# Designing a minibinder against a Mageeibacillus indolicus Smr domain protein

An arginine in a loop stands out at this site on the Smr domain-containing protein of Mageeibacillus indolicus, where the rest of the surface is mostly helical. The binder is an 85-residue helical miniprotein. All structures and binding outcomes here come from computational prediction, and none is measured.

Target sequence: MRIITVNIKQTLPTVSKAMLILQGELSSARRLGVQVIKIVHGYGSTGNGGGIKKATHAFLMAAVKNGRIKGWCAGENFSSGTIDGQKLLRIYPELKKDSDYGRQNDGVSIVVLR

Starting binder sequence: MTREEIIRFVSEGTDSDPEDAEEVIDFAEDMILAGISAEELIEIFKEQFSDPELREHGAFHAIALAENAGPVIEEAMRLLAELLR

Co-folded model of the target and the binder:
């Protein structure tokens, strides 16, 4: 299983620019045959600081609906104890070995591309 | 216009592979469905294309390197927003 991690909040971008960074990384990952991408988007520590997270989740919901990705799971649900986590594990059981598995890391999202 | 016609417009306008044009249109469609306006997308692309580093190495660089990428993408976003309305 080929997995990469990308950080779309690292340069402190606007929400819209973070989404362009994400798309560039998704495009590159698809061309390289990457199977799983972990998106580090953060969550904000002071109330509404999670704009990049919210936009990433909304985008991923649209993307799976439109068939662009196979599935995704919010980091806080990335375990065998959630429906979304189980769906990902049925595709790639190796994800149980990932460092974020079971840790409820709400600053990441796990995406299955293929 | 259909989605496929918009893709062809971008591909022919930027002399790019249809697959590269389709990636731009897929992204834009998903962003509009996620609640981002076409006007906001146009401004994002304008900012992206005005930076030489981002044009060469950033998102959609295969399209961004075209001499007329800005105008073609701007029109494509308007066409797509009308289609999805």
């Amino acid at each position: 299983m080929r997995i990469i991690t990308v950080n779309i909040k690292q340069t402190l971008p606007t929400v819209s620019k973070a989404m362009l960074i994400l798309q560039g990384e998704l495009s590159s990952a698809r061309r390289l045959g990457v199977q799983v991408i972990k998106i580090v988007h953060g969550y904000g520590s002071t109330g509404n600081g999670g704009g990049i997270k919210k936009a990433t989740h909304a985008f991923l919901m649209a993307a799976v609906k439109n068939g662009r990705i196979k599935g995704w799971c919010a980091g806080e649900n990335f375990s065998s104890g959630t429906i979304d986590g189980q769906k990902l594990l049925r595709i790639y059981p190796e994800l149980k070995k990932d460092s974020d598995y079971g840790r409820q890391n709400d600053g990441v999202s796990i995406v299955v591309l293929r | 216009m259909t989605r496929e016609e918009i893709i062809r417009f971008v591909s022919e306008g930027t002399d790019s592979d249809p697959e590269d044009a389709e990636e731009v249109i897929d992204f834009a469609e998903d962003m509009i469905l996620a609640g981002i306006s076409a006007e906001e997308l146009i401004e994002i692309f304008k900012e992206q294309f005005s930076d030489p580093e981002l044009r060469e190495h950033g998102a959609f660089h295969a399209i961004a390197l075209a001499e007329n990428a800005g105008p073609v993408i701007e029109e494509a976003m308007r066409l797509l927003a009308e289609l999805l309305r």

That arginine, target Arg68, initially forms salt bridges with Asp26, Glu29 and Asp30 on the binder's second helix. Binder Phe27 and Met31 lie against a largely nonpolar patch around target Met19, while binder Asp20 and Glu23 pair with target Arg31. Each candidate changes the binder and is compared with the current lead, the best design up to that point.

## 1. Positions 33, 56 and 57

The predicted affinity conferred by Leu33 to Asp, Glu56 to Gly and His57 to Met far exceeds that of the starting design. On helix 2, Leu33 only grazes target Ala62 and Asn66, whereas Asp33 hydrogen-bonds to Asn66. Loop residue Met57 adds contact with target Ile21 and Gly24, and position 56 stays off the interface. Either new interaction could contribute, and all three changes are carried forward.

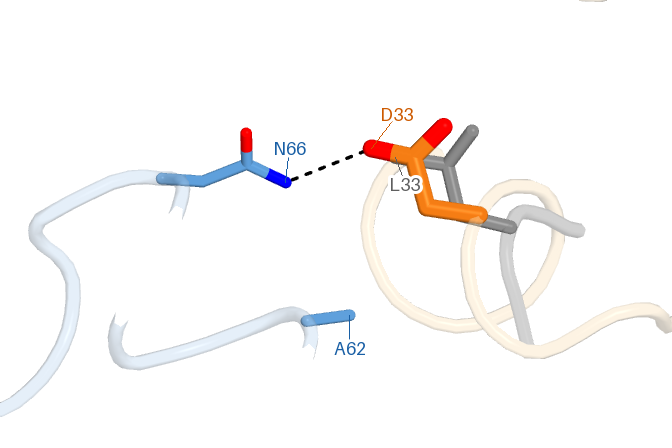
Leu33 to Asp beside target Ala62 and Asn66, with the old side chain gray, the new one orange and target residues blue. Throughout, dashed lines are the polar contacts of just the one model drawn; the text follows the consensus of the predictions, so the two can differ.

## 2. Positions 3, 26 and 27

Together, Arg3 to Gln, Asp26 to Glu and Phe27 to Pro are predicted to reduce affinity sharply, and the binder can no longer be placed reliably. In the lead, Arg3 and Asp26 sit near target Arg68, and Phe27 covers target Met19, Leu20, Gln23 and Phe59. Proline removes that ring and may disrupt helix 2, making it the likeliest cause. The lead is retained.

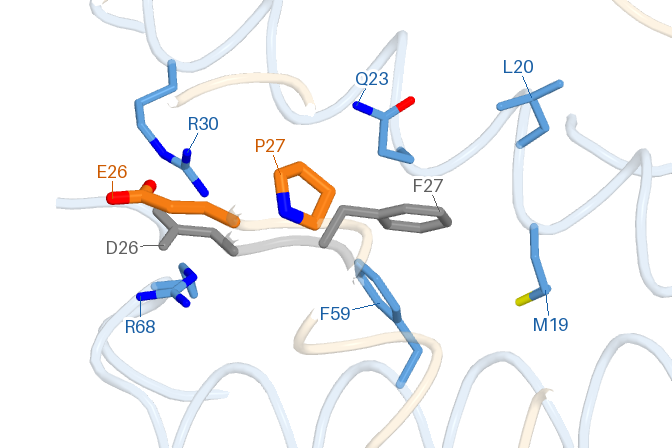
Phe27 to Pro and Asp26 to Glu, with target Met19, Leu20, Gln23, Phe59 and Arg68.

## 3. Positions 3, 44 and 60

Modeled here are Arg3 to Lys, Ile44 to Met and Phe60 to Tyr, which appear to enhance binding. Lys3 keeps a positive charge near target Arg68, and Met44 on helix 3 meets target Ser16 and Leu20 as isoleucine does. Tyr60 on helix 4 retains target Gln23 but leaves Leu20, and binder Phe27 loses target Met19. These contacts do not explain the gain. The candidate becomes the current lead.

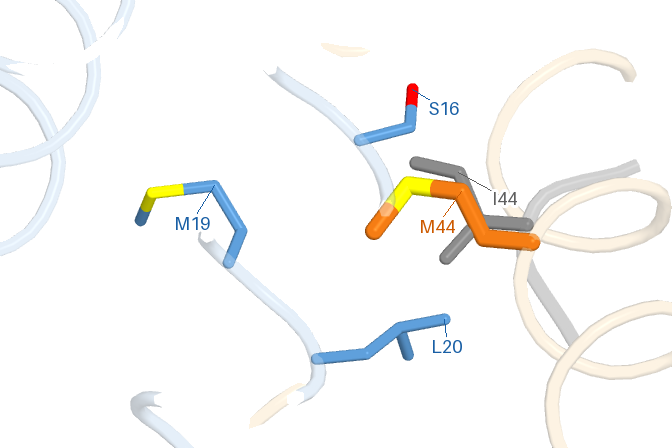
Ile44 to Met, with target Ser16, Met19 and Leu20.

## 4. Position 85

The modeled complex suggests that Arg85 to Lys leaves binding essentially unchanged. The change preserves the charge at the binder's C-terminus, where neither side chain engages the target consistently. It is not adopted.

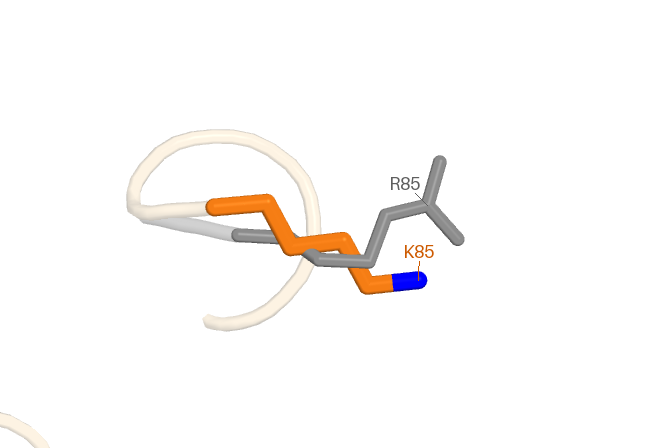
Arg85 to Lys, with no target residue close enough to draw.

## 5. Position 34

With Ala34 to Pro, computed affinity trails that of the current lead. Both residues touch target Ala58, and binder Asp33 even gains contact with target Ala62 and a salt bridge to target Lys65. The contacts therefore do not account for the decline; proline, which lacks a backbone amide hydrogen, may strain the end of helix 2. Ala34 stays.

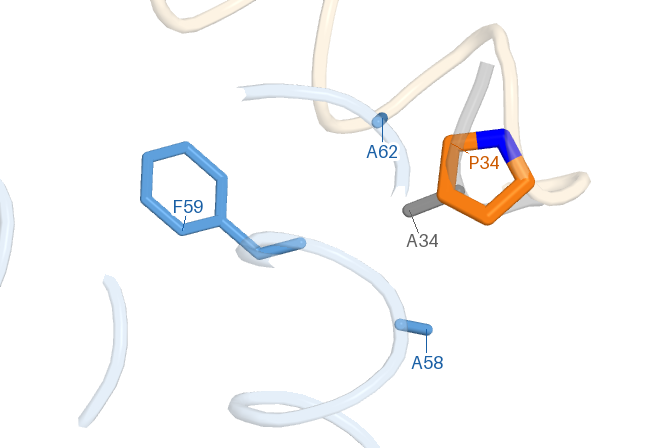
Ala34 to Pro, with target Ala58, Phe59 and Ala62.

## 6. Positions 44, 47 and 59

The set Met44 to Arg, Glu47 to Asn and Ala59 to Pro is predicted to be strongly affinity-reducing. Arg44 still meets target Ser16 and Leu20, but brings a charge to that partly nonpolar surface. Asn47 loses a marginal contact with target Lys17, and binder Gln48 leaves target Leu20. Pro59 reaches target Gln23 but may distort helix 4. The causes cannot be separated, and the lead stands.

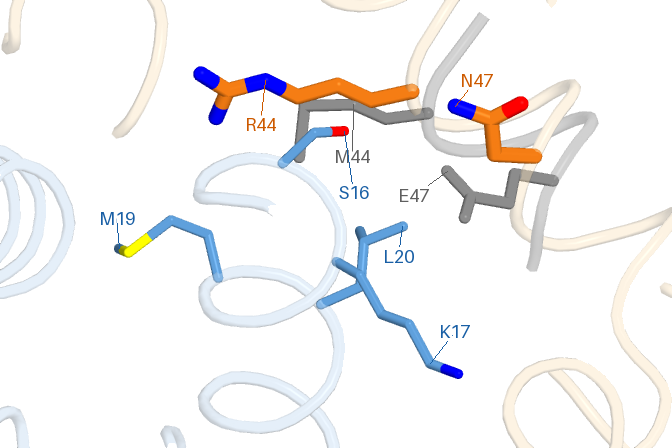
Met44 to Arg and Glu47 to Asn, with target Ser16, Lys17, Met19 and Leu20.

## 7. Positions 23, 40 and 60

In the model, Glu23 to Asp, Glu40 to Leu and Tyr60 to Leu appear to impair binding severely. Asp23 preserves the hydrogen bond to target Ser27 and the salt bridge to target Arg31. Leu40 gains target Ser16, while Leu60 loses target Gln23. The binder also shifts, separating its Asp51 and Leu54 from target Lys17, which may matter more than any local difference. None of the changes is kept.

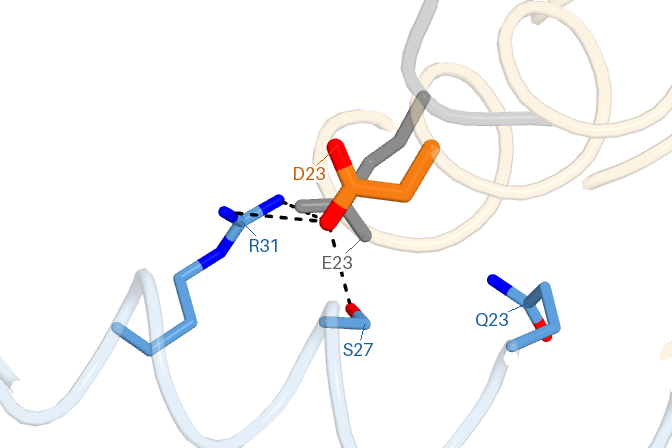
Glu23 to Asp, with target Gln23, Ser27 and Arg31.

## 8. Positions 29, 31 and 55

The predicted complex suggests that Glu29 to Tyr, Met31 to Leu and Arg55 to Tyr loosen binding considerably. Tyr29 trades the salt bridge with target Arg68 for contact with target Asn66. Leu31 keeps target Phe59 but loses Met19, and loop position 55 remains unengaged. Salt bridges from binder Glu23 to target Arg31 and binder Asp51 to target Lys17 also disappear, so weaker charge pairing is a plausible cause. The lead is unchanged.

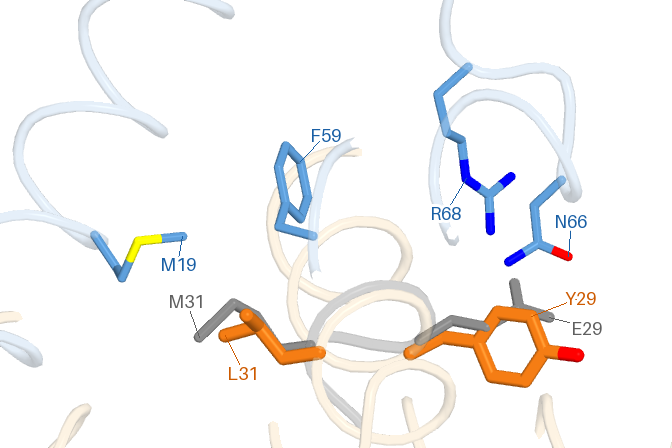
Met31 to Leu and Glu29 to Tyr, with target Met19, Phe59, Asn66 and Arg68.

## 9. Positions 23, 29 and 31

The affinity computed for Glu23 to Asp, Glu29 to Lys and Met31 to Ile falls far below that of the current lead. Ile31 retains target Met19 and Phe59. The shorter Asp23 still hydrogen-bonds to target Ser27 but this time misses target Arg31, and Lys29 replaces attraction to target Arg68 with likely repulsion. The damage is probably electrostatic, and the candidate is dropped.

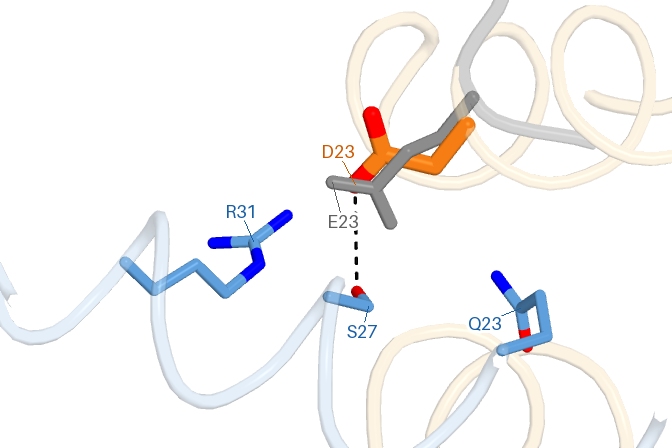
Glu23 to Asp, with target Gln23, Ser27 and Arg31.

## 10. Position 30

On its own, Asp30 to Ile is predicted to lower affinity sharply. Asp30 rests against target Phe59, Ala62 and Ala63 while hydrogen-bonding to Asn66 and pairing with Arg68. Isoleucine preserves the nonpolar contacts but can form neither polar interaction. Binder Glu29 also loses target Arg68, and binder Asp33 its bond to target Asn66. The carboxylate seems to organize this polar network, and Asp30 is retained.

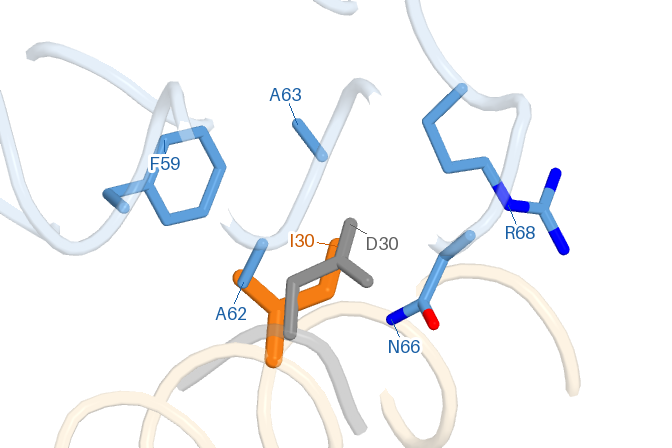
Asp30 to Ile, with target Phe59, Ala62, Ala63, Asn66 and Arg68.

## 11. Position 36

The change modeled next is Ile36 to Trp, and it appears to strengthen binding. Ile36, in the loop after helix 2, makes no lasting contact with the target. The larger indole ring reaches target Val15, Ser16 and Met19, probably burying more of the nonpolar patch beside binder Met31. Binder Met57 also touches target Ile21. This candidate becomes the current lead.

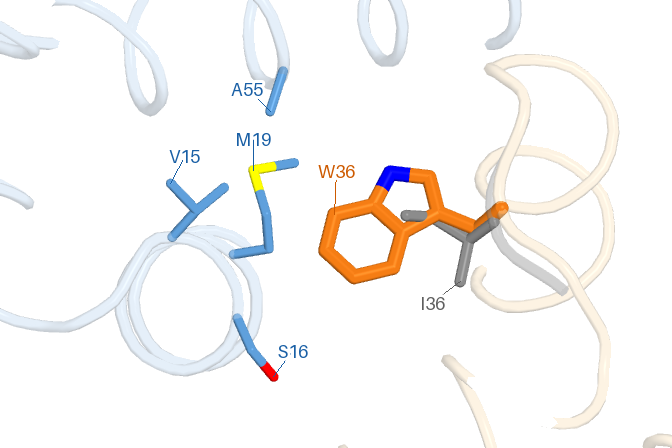
Ile36 to Trp, with target Val15, Ser16, Met19 and Ala55.

## 12. Positions 20, 54 and 59

Modeling suggests that Asp20 to Glu, Leu54 to Phe and Ala59 to Lys make little net difference to binding. In its loop, Phe54 extends the leucine's contact with target Lys17 to Leu20 and Ile21. However, Glu20 loses the salt bridge to target Arg31, and Lys59 places a like charge near that arginine. Gains and losses may cancel, and the lead stays.

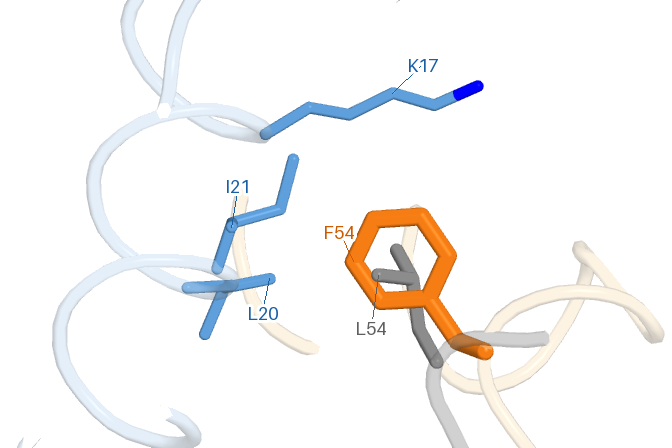
Leu54 to Phe, with target Lys17, Leu20 and Ile21.

## 13. Positions 27, 30 and 31

With Phe27 to Asp, Asp30 to Leu and Met31 to Phe, expected affinity is far lower than the current lead's. Asp27 hydrogen-bonds to target Gln23 and pairs with Arg68 but gives up Phe59, while Phe31 adds target Gln23. Leu30 cannot bond to target Asn66 or Arg68, and binder Asp26 loses Arg68 too. As in candidate 10, removing Asp30 may be enough to explain the decline. The changes are discarded.

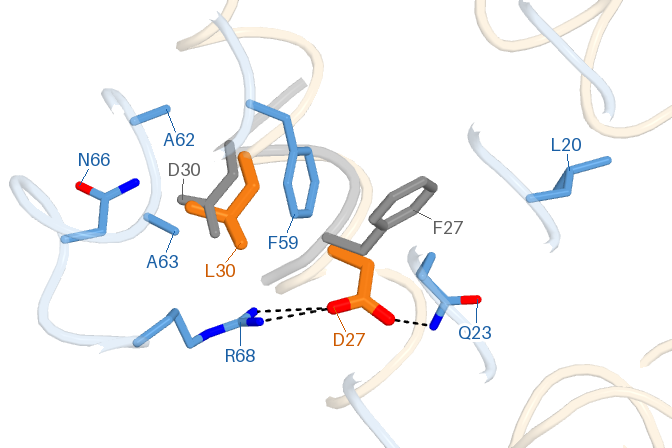
Asp30 to Leu and Phe27 to Asp, with target Leu20, Gln23, Phe59, Asn66 and Arg68.

## 14. Position 14

Thr14 to Ser is predicted to be roughly affinity-neutral. It removes a methyl group from helix 1 at a position where neither residue holds a contact with the target. Thr14 remains.

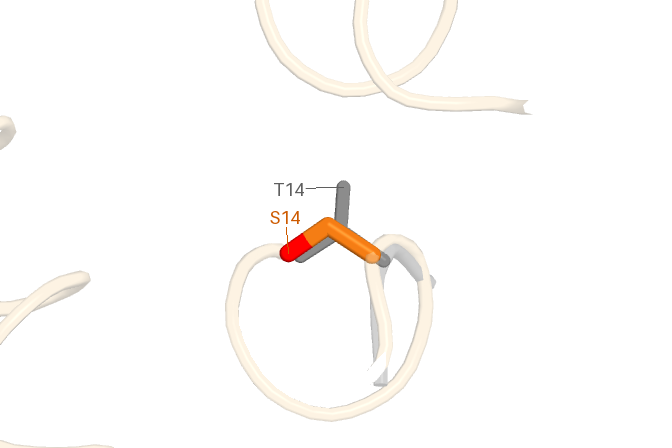
Thr14 to Ser, with no target residue within drawing range.

## 15. Position 44

Modeled alone, the reversion Met44 to Ile appears to leave binding about the same. Both nonpolar side chains lie against target Ser16 and Leu20. This suggests that the gain in candidate 3 owes more to Lys3, Tyr60 or the combination than to methionine itself. The lead keeps Met44.

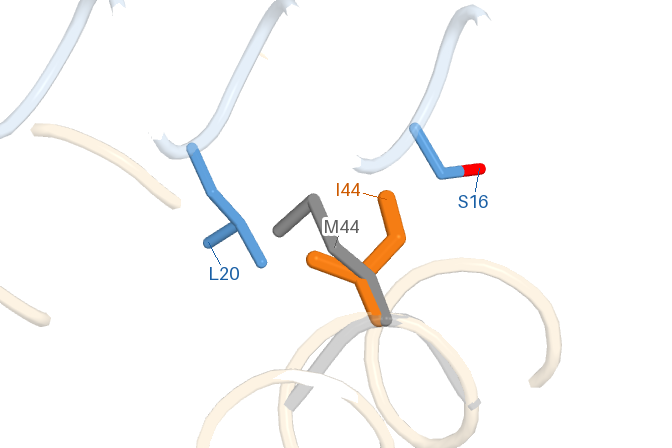
Met44 to Ile, with target Ser16 and Leu20.

## 16. Positions 29, 30 and 33

The modeled complex indicates that Glu29 to Lys, Asp30 to Tyr and Asp33 to Ile greatly weaken binding. Lys29 hydrogen-bonds to target Asn66, Tyr30 covers much the same surface as the aspartate, and Ile33 touches target Ala62. However, positions 29 and 30 lose their salt bridges to target Arg68, and positions 30 and 33 their hydrogen bonds to Asn66. The new contacts apparently cannot compensate, and the lead is kept.

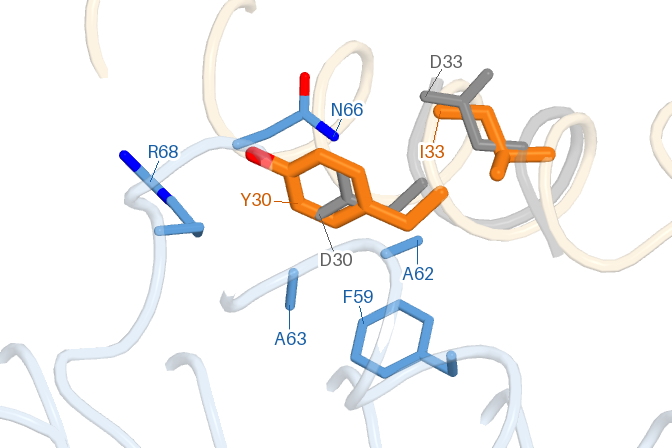
Asp30 to Tyr and Asp33 to Ile, with target Phe59, Ala62, Ala63, Asn66 and Arg68.

## 17. Positions 30, 33 and 34

The predicted affinity with Asp30 to Glu, Asp33 to Arg and Ala34 to Arg trails the current lead's by a wide margin, and no dependable binding arrangement emerges. Glu30 conserves the charge but is longer. Arg33 replaces a partner of target Asn66, and Arg34 may be too bulky beside target Ala58. These explanations remain tentative, and none of the changes is adopted.

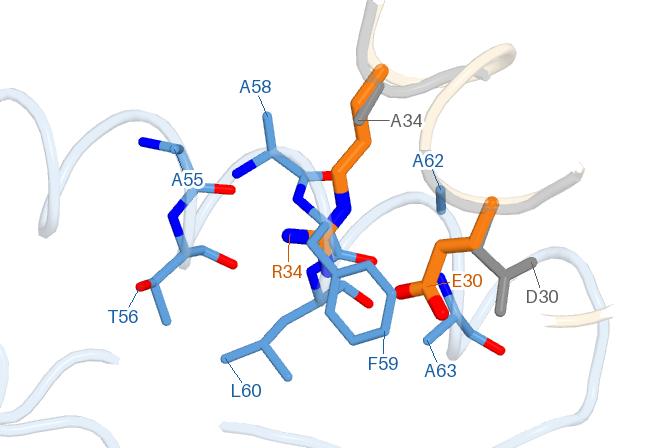
Asp30 to Glu and Ala34 to Arg, superimposed on the earlier design's pose, with target Ala58, Phe59, Ala62 and Ala63.

## Final design and target preferences

The best design is candidate 11, which carries Arg3 to Lys, Leu33 to Asp, Ile36 to Trp, Ile44 to Met, Glu56 to Gly, His57 to Met and Phe60 to Tyr. Its interface is modeled with confidence, and its predicted binding is far stronger than that of the starting design.

Final binder sequence: MTKEEIIRFVSEGTDSDPEDAEEVIDFAEDMIDAGWSAEELIEMFKEQFSDPELRGMGAYHAIALAENAGPVIEEAMRLLAELLR

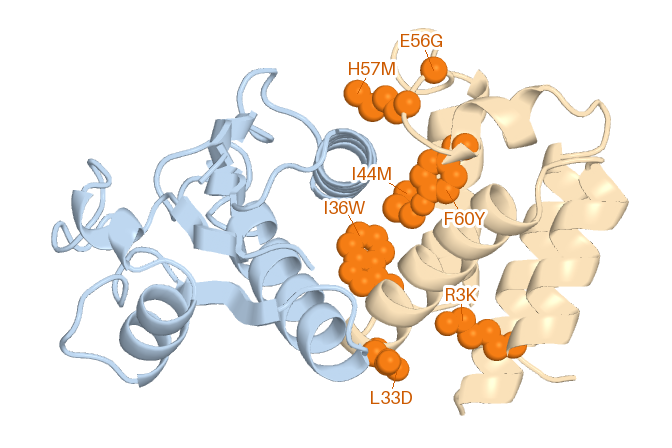
The final complex, with the target pale blue, the binder pale orange and side chains that differ from the start as orange spheres.

The predictions favor an acidic face on binder helix 2. The clearest requirement is Asp30, which engages target Asn66 and Arg68. Asp26 and Glu29 also pair with that arginine, Asp33 bonds to the asparagine, and Glu23 reaches target Ser27 and Arg31, although these positions are tested only in combination.

Beside these charges, the models favor nonpolar coverage: binder Phe27 and Met31 over target Phe59, and a large aromatic residue, Trp36, against target Val15, Ser16 and Met19. Binder position 44 accepts Met or Ile beside target Leu20, Met57 meets target Ile21, and the small Ala34 suits target Ala58. Conservative changes at binder positions 14 and 85 have little predicted effect.

The predictions argue against replacing Asp30 with a nonpolar residue, removing or reversing the negative charges facing target Arg68, and introducing proline into the helices at the interface. Added nonpolar contact looks most useful where it leaves the charge pairs intact.